# Mutating an antibody Fv against a Pasteurella STAS-like protein

The target was a STAS-like domain-containing protein from Pasteurella, possibly a single domain of it. The binding site lay toward its N-terminus, across strands, helices and connecting loops.

Target sequence: METVKILEILGDSPMARSQAKTIAKILPHQGNIQVDFKDVQIVGQGFADQLFRVFKNEHPNVNLIPINMSEDVEFMVRHVGGI

Starting heavy and light variable domains: VH: QVQLVQSGAEVKKPGSSVKVSCKASGGNFGYEIIGWVRQAPGQGLEWVGSVIAKAELTNYARKFQGRVTITADKSSNIAYMELTSLRFEDTAVYYCARVGKIVLKPSGEEYYSAMDVWGQGTTVTVSS VL: QSALTQPPSASGSPGQSVTISCTGTYNDDVYLNYISWYQQHAGKVPKLMIFEVSKRASGVPDRFSGSKSGNTASLTVSGLQAEDEADYYCSSRGKKPATYVFGGGTKLTVL

Modelled complex:
């Protein structure tokens, strides 16, 4: 199982869909992938929607597993229906 | 083991440009951050900029914004740093270094969030 | 000016302990939980010693230790040896993606 570290790539507050597209360029298009939000304080709705809904719909064989989410990050990821 | 091998020393005139290469052998080049750090004679380490090849993401220190371009070629595993409008104070050793791995292998390999592999350095001398 | 401030020099005799500080000067620009320390002997490339405040890199002796309190990270070299004479740099990641900051460096002299 591979892991992508959000803080290392985007910093502590990714907001925009374009930032989610930056992550999508890195991601495999199949399999279980951990998305590590350690030390990420907040994410924007556009970011979360692009990564956890749009990207997953484009690549139905991928399963993104968010880990180490703050309360604010988890709220947003659940809000967009990503988990 | 990851190794970073840089291009050879350069002597340049003021106002010209230099392009330093950094070839990665081993590792997973496109998923790693490649940073560029310079050191002028008798001075400390100074971050110049970094690239994540697969993300097509670059950032530069404010001091170098507008004069530096960092690129990467994923197919050859080579990163480049080009510095233009060279000045005497750009005389330095320029290092490339790896900063952690973005995607872990299935075995859960740990990666450093720091510059754990350094190239040998490329001396750039700006002289008239 | 760097967001990480180090004393320019430190010294100690063989067998003593020396602590080098690294203080965040502009606390919104760097992540203090990601402080790293590098050793550089004269004419050599830097070598990672400590990462994520207190974790030792592979092959680094346990007499090198790192810690943090408030805005200040510290590198402690115990049982000082002649080979520890070098420049030491702290570094951290910046707030923007793939950005980094180095302290000004500390020259450690073994007396």
């Amino acid at each position: 199982m591979e892991t992508v570290k959000i803080l290392e790539i985007l910093g502590d507050s990714p907001m925009a869909r374009s930032q989610a597209k930056t992550i999508a360029k890195i991601l495999p298009h199949q399999g279980n992938i951990q998305v590590d939000f350690k030390d990420v304080q907040i994410v924007g709705q556009g970011f979360a929607d692009q990564l956890f809904r749009v990207f997953k719909n484009e690549h139905p064989n991928v399963n993104l597993i968010p880990i180490n989410m703050s309360e604010d990050v988890e709220f947003m990821v659940r809000h967009v229906g990503g988990i | 083991q990851v190794q970073l091998v840089q291009s050879g020393a350069e002597v340049k005139k003021p106002g010209s440009s230099v392009k330093v290469s950094c070839k990665a052998s081993g590792g997973n080049f496109g998923y790693e951050i490649i940073g560029w750090v310079r050191q002028a004679p008798g001075q400390g380490l100074e971050w110049v900029g970094s690239v994540i090849a697969k993300a097509e993401l670059t950032n530069y220190a404010r001091k170098f914004q507008g004069r530096v371009t960092i690129t990467a070629d994923k197919s050859s595993n080579i990163a480049y740093m080009e510095l233009t409008s060279l000045r005497f104070e750009d005389t330095a050793v320029y290092y490339c270094a790896r900063v952690g791995k973005i995607v872990l292998k299935p075995s859960g390999e740990e990666y450093y969030s720091a510059m754990d592999v350094w190239g040998q350095g490329t001396t750039v001398t700006v002289s008239s | 000016q760097s967001a990480l401030t180090q004393p320019p020099s430190a010294s100690g005799s063989p067998g003593q302990s020396v602590t080098i500080s690294c203080t965040g000067t502009y606390n919104d620009d760097v992540y203090l939980n990601y402080i790293s320390w590098y050793q550089q002997h004269a004419g050599k490339v830097p070598k990672l010693m400590i990462f994520e405040v207190s974790k030792r890199a592979s092959g680094v002796p346990d007499r090198f230790s790192g810690s943090k309190s408030g805005n200040t990270a510290s590198l402690t070299v115990s049982g000082l040896q002649a080979e520890d004479e070098a420049d030491y740099y702290c570094s951290s990641r910046g707030k923007k993606p793939a950005t980094y900051v180095f302290g000004g460096g500390t020259k450690l002299t073994v007396l």

All structures and binding outcomes here were computed, not measured. Residues are numbered sequentially along each chain, without an antibody numbering scheme. Each mutant was made from, and compared with, the best design so far, called the parent sequence.

## 1. Light Y31H/R93H

Light Y31, in CDR-L1, lay against target L7 and hydrogen-bonded to target D12. Light R93, in CDR-L3, bonded to the backbone of target L7 and formed a salt bridge with target E8.

The mutant was predicted to lose affinity and was dropped. It could not be placed reliably on the target, so its contacts were unknown. Histidine, shorter and mostly uncharged, may have been unable to maintain those interactions.

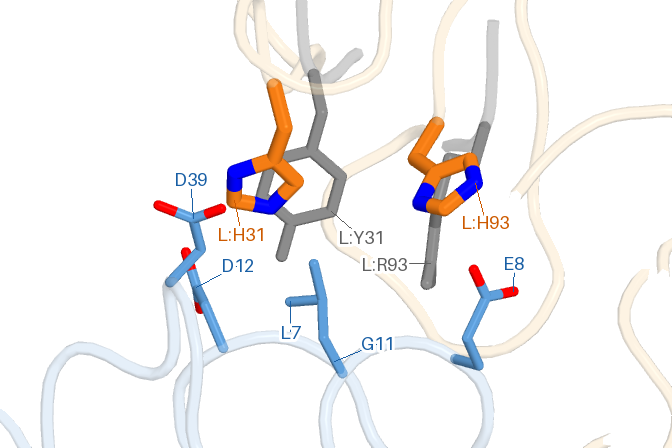
Light Y31H/R93H beside target L7, E8 and D12, with old side chains in gray, new ones in orange and target residues in blue. These views use one predicted model apiece and draw its polar contacts as dashes; the text counts only contacts that most of the models share.

## 2. Light A98P

Light A98, in CDR-L3, only grazed target E8.

A98P rendered the binder more potent in predicted binding and entered the parent sequence. The proline made no lasting contact, but the heavy chain shifted. Heavy L57 reached target I9 and heavy V103 met target I26, while heavy I102 traded target K5, I9 and I26 for E8. Proline restricts the backbone, so it may have helped indirectly by shaping the loop.

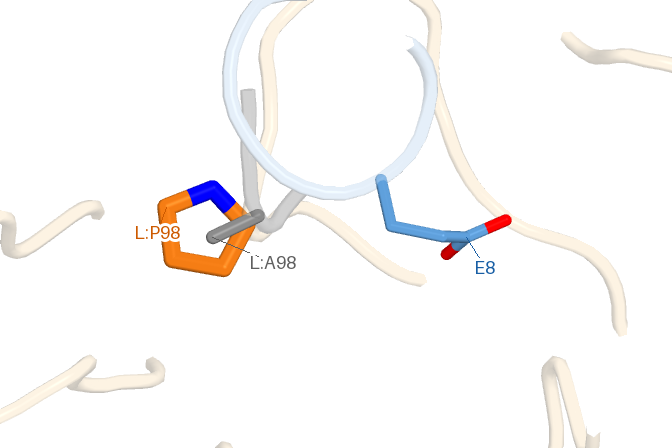
Light A98P beside target E8.

## 3. Light Y31F

Light Y31 rested on target L7 and D12, hydrogen-bonding to the latter's side chain and backbone. Y31F removed its hydroxyl.

The mutant was classified as affinity-neutral in the prediction, and the parent sequence stood. Phenylalanine held no steady contact, and heavy S107 lost bonds to target T3 and Q34. The tyrosine's interactions apparently contributed little overall, perhaps because water could satisfy target D12 equally well.

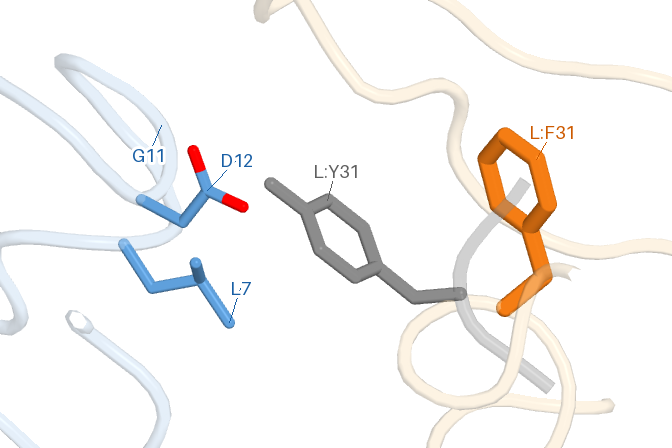
Light Y31F with target L7, G11 and D12.

## 4. Light D29S/Y31F

Light D29, in CDR-L1, had no persistent target contact, while light Y31 still engaged target L7 and D12.

Binding-wise, the mutant was predicted to be improved, and both mutations were carried forward. Light S29 brushed target Q41, light F31 had no stable partner, and heavy I102 regained its backbone bond to target K5 and its packing against I9 and I26. Since Y31F alone had been neutral, D29S probably made the difference, possibly by removing negative charge near an acidic part of the target.

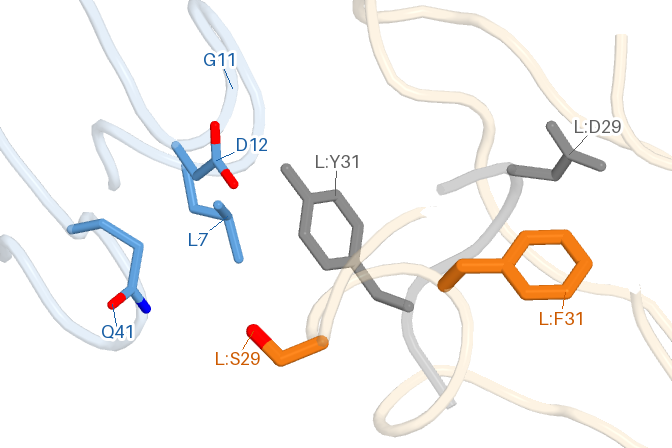
Light D29S/Y31F with target L7, G11, D12 and Q41.

## 5. Heavy S107N/light Y34D

Heavy S107, in CDR-H3, hydrogen-bonded to target M1, E2, T3 and Q34. Light Y34, in CDR-L1, touched target L7 and bonded to target D39.

According to the structural model, the pair greatly decreased binding, and it was discarded. No dependable pose emerged. Aspartate would remove the aromatic surface and could repel target D39, but neither mutation was tested alone.

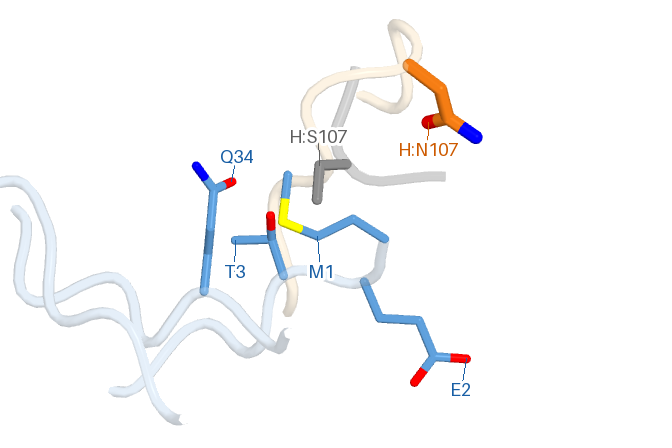
Heavy S107N, laid onto the earlier design's pose, with target M1, E2, T3 and Q34.

## 6. Heavy A114E

Heavy A114, in CDR-H3, made no regular contact with the target.

The computed expectation was that A114E weakened binding, so alanine stayed. Glutamate found no partner either. Light P98 gained contact with target L10, while heavy K105 lost its salt bridge to target E2. Direct contacts did not explain the result, though the added charge may have disturbed the loop.

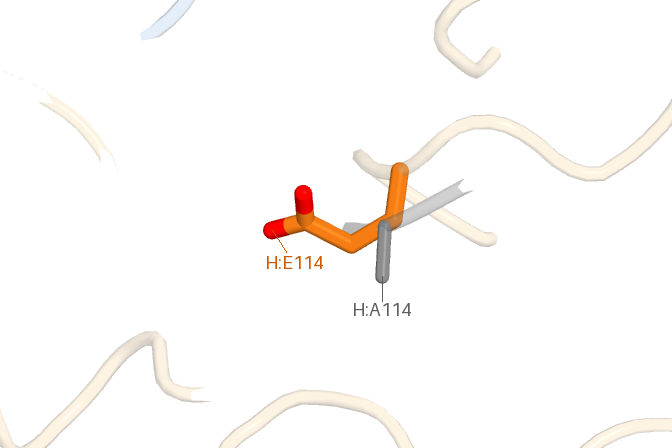
Heavy A114E, with no target residue near enough to draw.

## 7. Heavy L104R

Heavy L104, in CDR-H3, paired its backbone with target T3 and leaned on target K5, both strand residues.

The L104R mutant was predicted to lose much affinity and was rejected. Arginine kept the backbone bond but lost the packing, and heavy S107 lost bonds to target M1 and E2. Leucine probably fitted the hydrocarbon stem of target K5, whereas arginine brought a like charge.

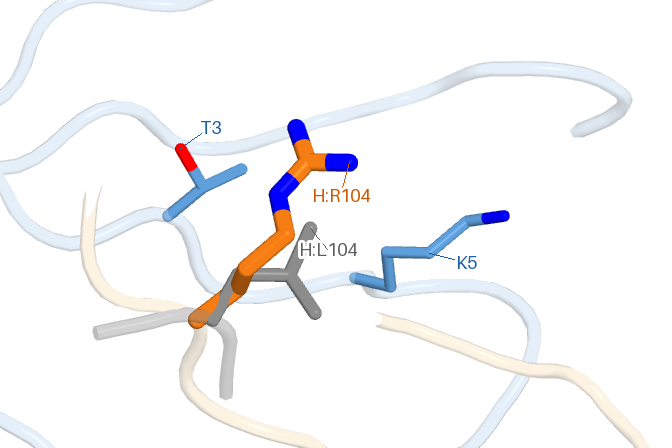
Heavy L104R with target T3 and K5.

## 8. Light D28T/E52Q

Light D28, in CDR-L1, sat near the similarly charged target D12. Light E52, in CDR-L2, formed a salt bridge with target K38.

The mutations rendered the binder less potent in modelled binding and were not kept. Threonine had no steady contact, and glutamine only skimmed target K38. Losing the salt bridge may have outweighed any relief from repulsion, although the two effects were not separated.

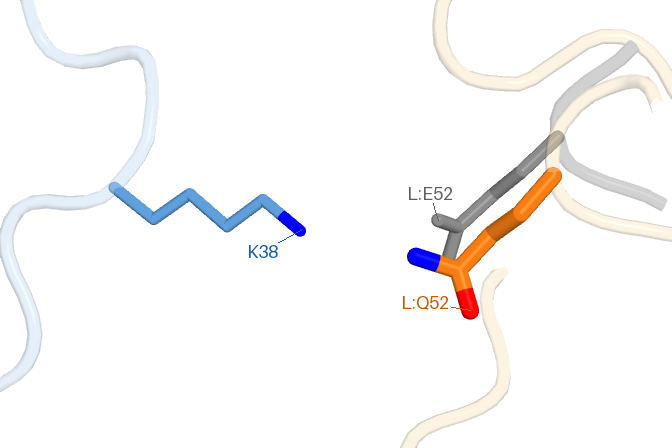
Light E52Q beside target K38.

## 9. Heavy L104F/light D28N

Heavy L104 held target T3 through its backbone and touched target K5, while light D28 lay close to target D12.

The predicted classification was affinity-reducing, leaving the parent sequence unchanged. Phenylalanine kept the leucine's contacts and added packing against target T3, while asparagine engaged nothing consistently. However, heavy K105 lost its salt bridge to target E2, and heavy S107 its backbone pairing with target M1. The larger ring may have displaced its neighbors, though D28N could also have contributed.

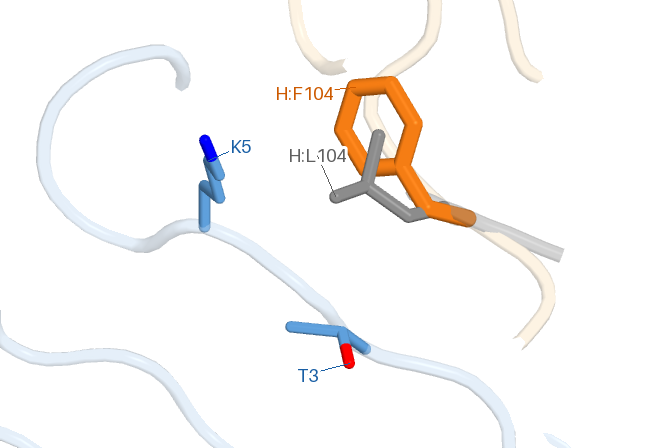
Heavy L104F with target T3 and K5.

## 10. Light Y34W

Light Y34 lay against target L7 and D39 and hydrogen-bonded to the latter.

In predicted binding, the Y34W mutant was severely impaired, so tyrosine remained. Tryptophan preserved the hydrogen bond and the contact with target L7, but no longer packed against target D39. Heavy L104 also lost target K5, and heavy K105 lost target E2. The bulkier ring plausibly shifted the fit of both chains.

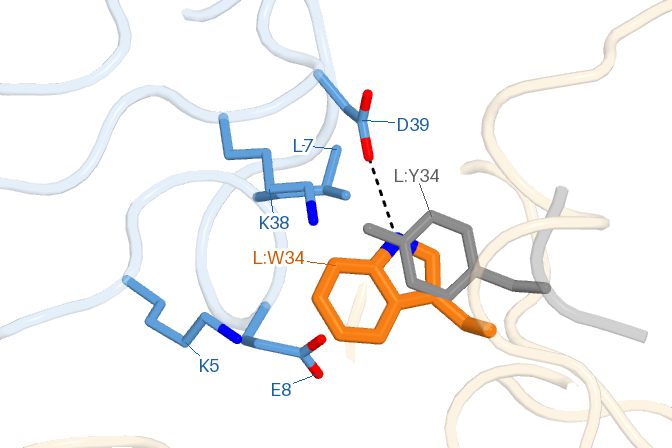
Light Y34W among target K5, L7, E8, K38 and D39.

## 11. Heavy E56L

Heavy E56, in CDR-H2, formed a salt bridge with K25 on a target helix.

According to the structural model, E56L sharply decreased binding, and it was set aside. Leucine made no lasting contact, and neighboring heavy L57 came away from target I9. The charge pair likely anchored this loop in a way that a nonpolar side chain could not.

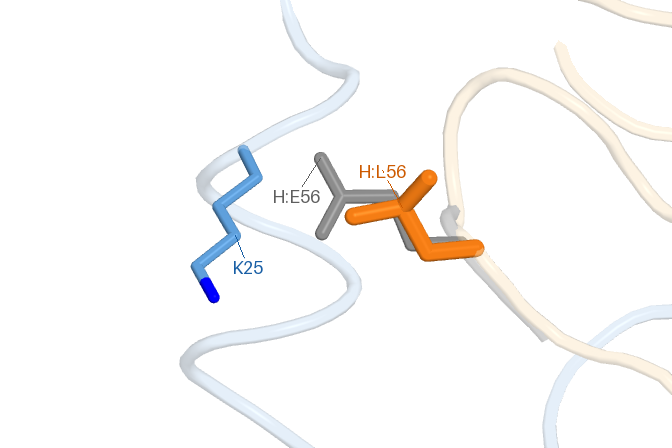
Heavy E56L beside target K25.

## 12. Heavy S107D

Heavy S107 made a network of hydrogen bonds with target M1, E2, T3 and Q34.

S107D was expected to weaken binding and was not adopted. Aspartate retained none of that network, although heavy P106 settled against target M1. A charge held so close to the backbone may have fitted poorly near target E2.

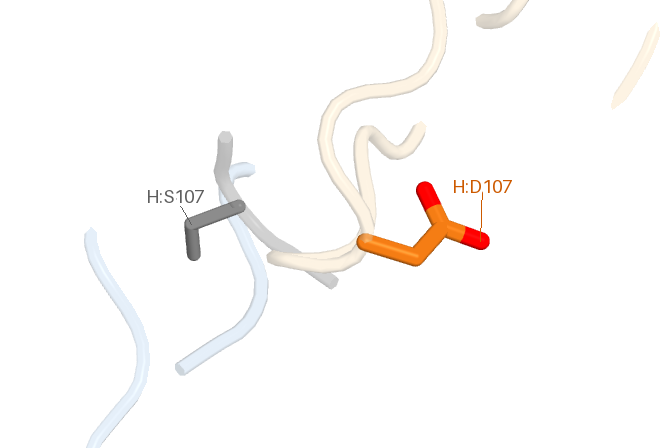
Heavy S107D, with the old binder laid onto the new pose and no target residue near enough to draw.

## 13. Heavy S113K/light D28L

Heavy S113, in CDR-H3, made glancing contact with target E8, and light D28 sat near target D12.

This mutant was predicted to lose a great deal of affinity and was dropped. Lysine lay against target E8 but also approached the positive target K5, while leucine found no steady partner. Repulsion between the lysines was a plausible cause, though the share due to D28L remained unknown.

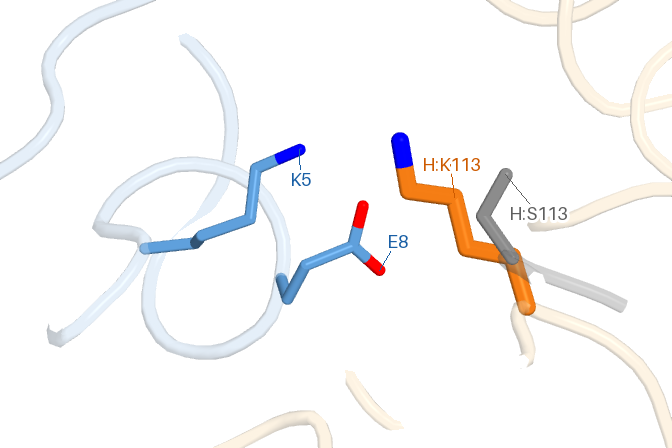
Heavy S113K with target K5 and E8.

## 14. Heavy I102W/light D28N

Heavy I102, in CDR-H3, paired its backbone with target K5 and nestled against target I9 and I26. Light D28 again neighbored target D12.

The pair rendered the binder far less potent in predicted binding, and the parent sequence was retained. Tryptophan kept the isoleucine's contacts and asparagine made no steady ones, while heavy Y31 lost target I26. Crowding of this hydrophobic patch was possible, but the contacts did not fully explain so large a drop, and neither mutation was isolated.

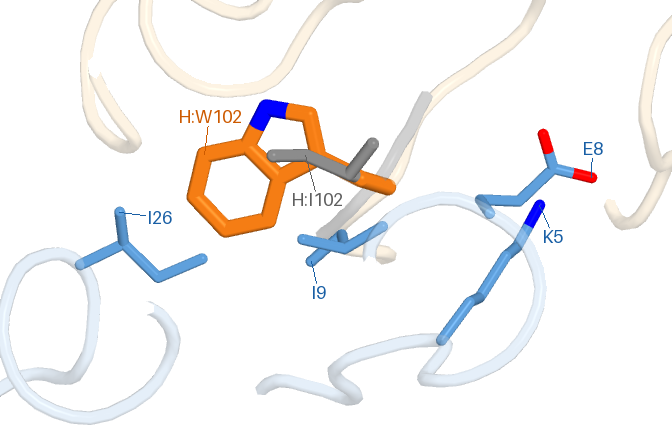
Heavy I102W with target K5, E8, I9 and I26.

## 15. Heavy S107E/light P97E

Heavy S107 bonded to target M1, E2, T3 and Q34. Light P97, in CDR-L3, lay along target E8, I9, L10 and G11.

The computed classification was affinity-enhancing, and this mutant became the parent sequence. Heavy E107 kept only the backbone pairing with target M1, and light E97 just brushed target L10 and G11. Elsewhere, heavy I52 met target I9, light F31 reached target L7 and D39, and light K55 left the like-charged target K38. The gain may have come from this broader resettling, and neither glutamate could be credited alone.

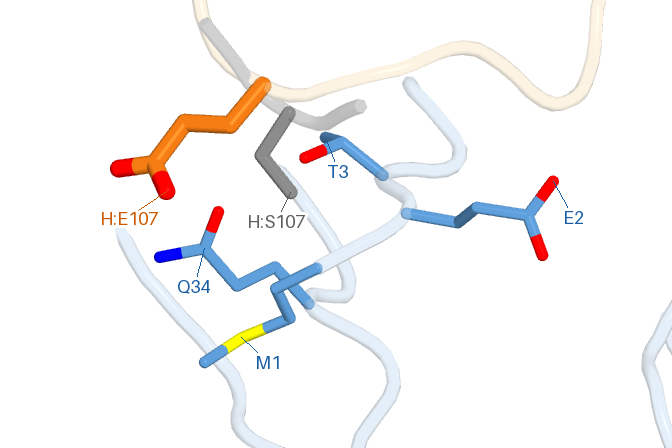
Heavy S107E with target M1, E2, T3 and Q34.

## The resulting design

The best design combined heavy S107E with light D29S/Y31F/P97E/A98P. It was predicted to bind far better than the start, with a confidently modelled interface.

Final sequences: VH: QVQLVQSGAEVKKPGSSVKVSCKASGGNFGYEIIGWVRQAPGQGLEWVGSVIAKAELTNYARKFQGRVTITADKSSNIAYMELTSLRFEDTAVYYCARVGKIVLKPEGEEYYSAMDVWGQGTTVTVSS VL: QSALTQPPSASGSPGQSVTISCTGTYNDSVFLNYISWYQQHAGKVPKLMIFEVSKRASGVPDRFSGSKSGNTASLTVSGLQAEDEADYYCSSRGKKEPTYVFGGGTKLTVL

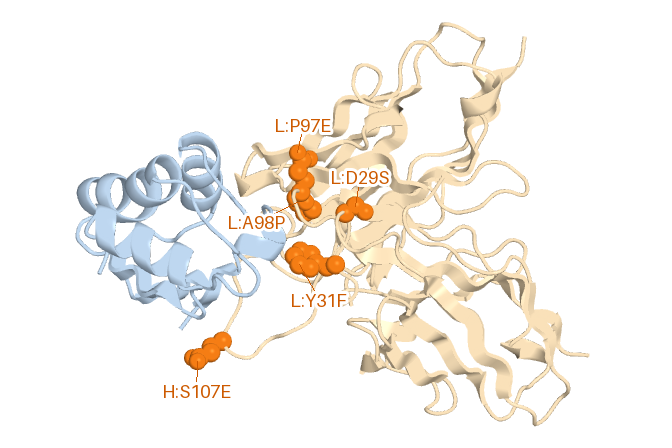
The final complex, with the target in pale blue, the binder in pale orange and side chains that differ from the start as orange spheres.

## What the target wanted from a binder

The predictions favored moderately sized nonpolar side chains over target I9 and I26, finally supplied by heavy I52, L57 and V103, alongside the ring of heavy Y31. CDR-H3 paired its backbone with the target's N-terminal strand, though its alignment varied: in the final model, heavy K105 bonded to target T3, and heavy L104 touched target E2 and P28.

Around that core, they favored an acid at heavy 56 facing target K25, and tyrosine at light 34 beside target L7 and D39. Light F31 and R93 also covered target L7, and light P98 lay on target I9 and L10. Proline at light 98 and serine at light 29 appeared helpful despite making little direct contact when introduced, whereas the hydroxyl at light 31 was dispensable.

The predictions disfavored tryptophan at light 34, leucine at heavy 56, arginine at heavy 104 and glutamate at heavy 114. Aspartate fared poorly at heavy 107, although glutamate was accepted there alongside light P97E. More tentatively, since the evidence came from paired mutations, they argued against large rings at heavy 102 and 104, lysine at heavy 113, and removing the charge of light D28, E52 or R93.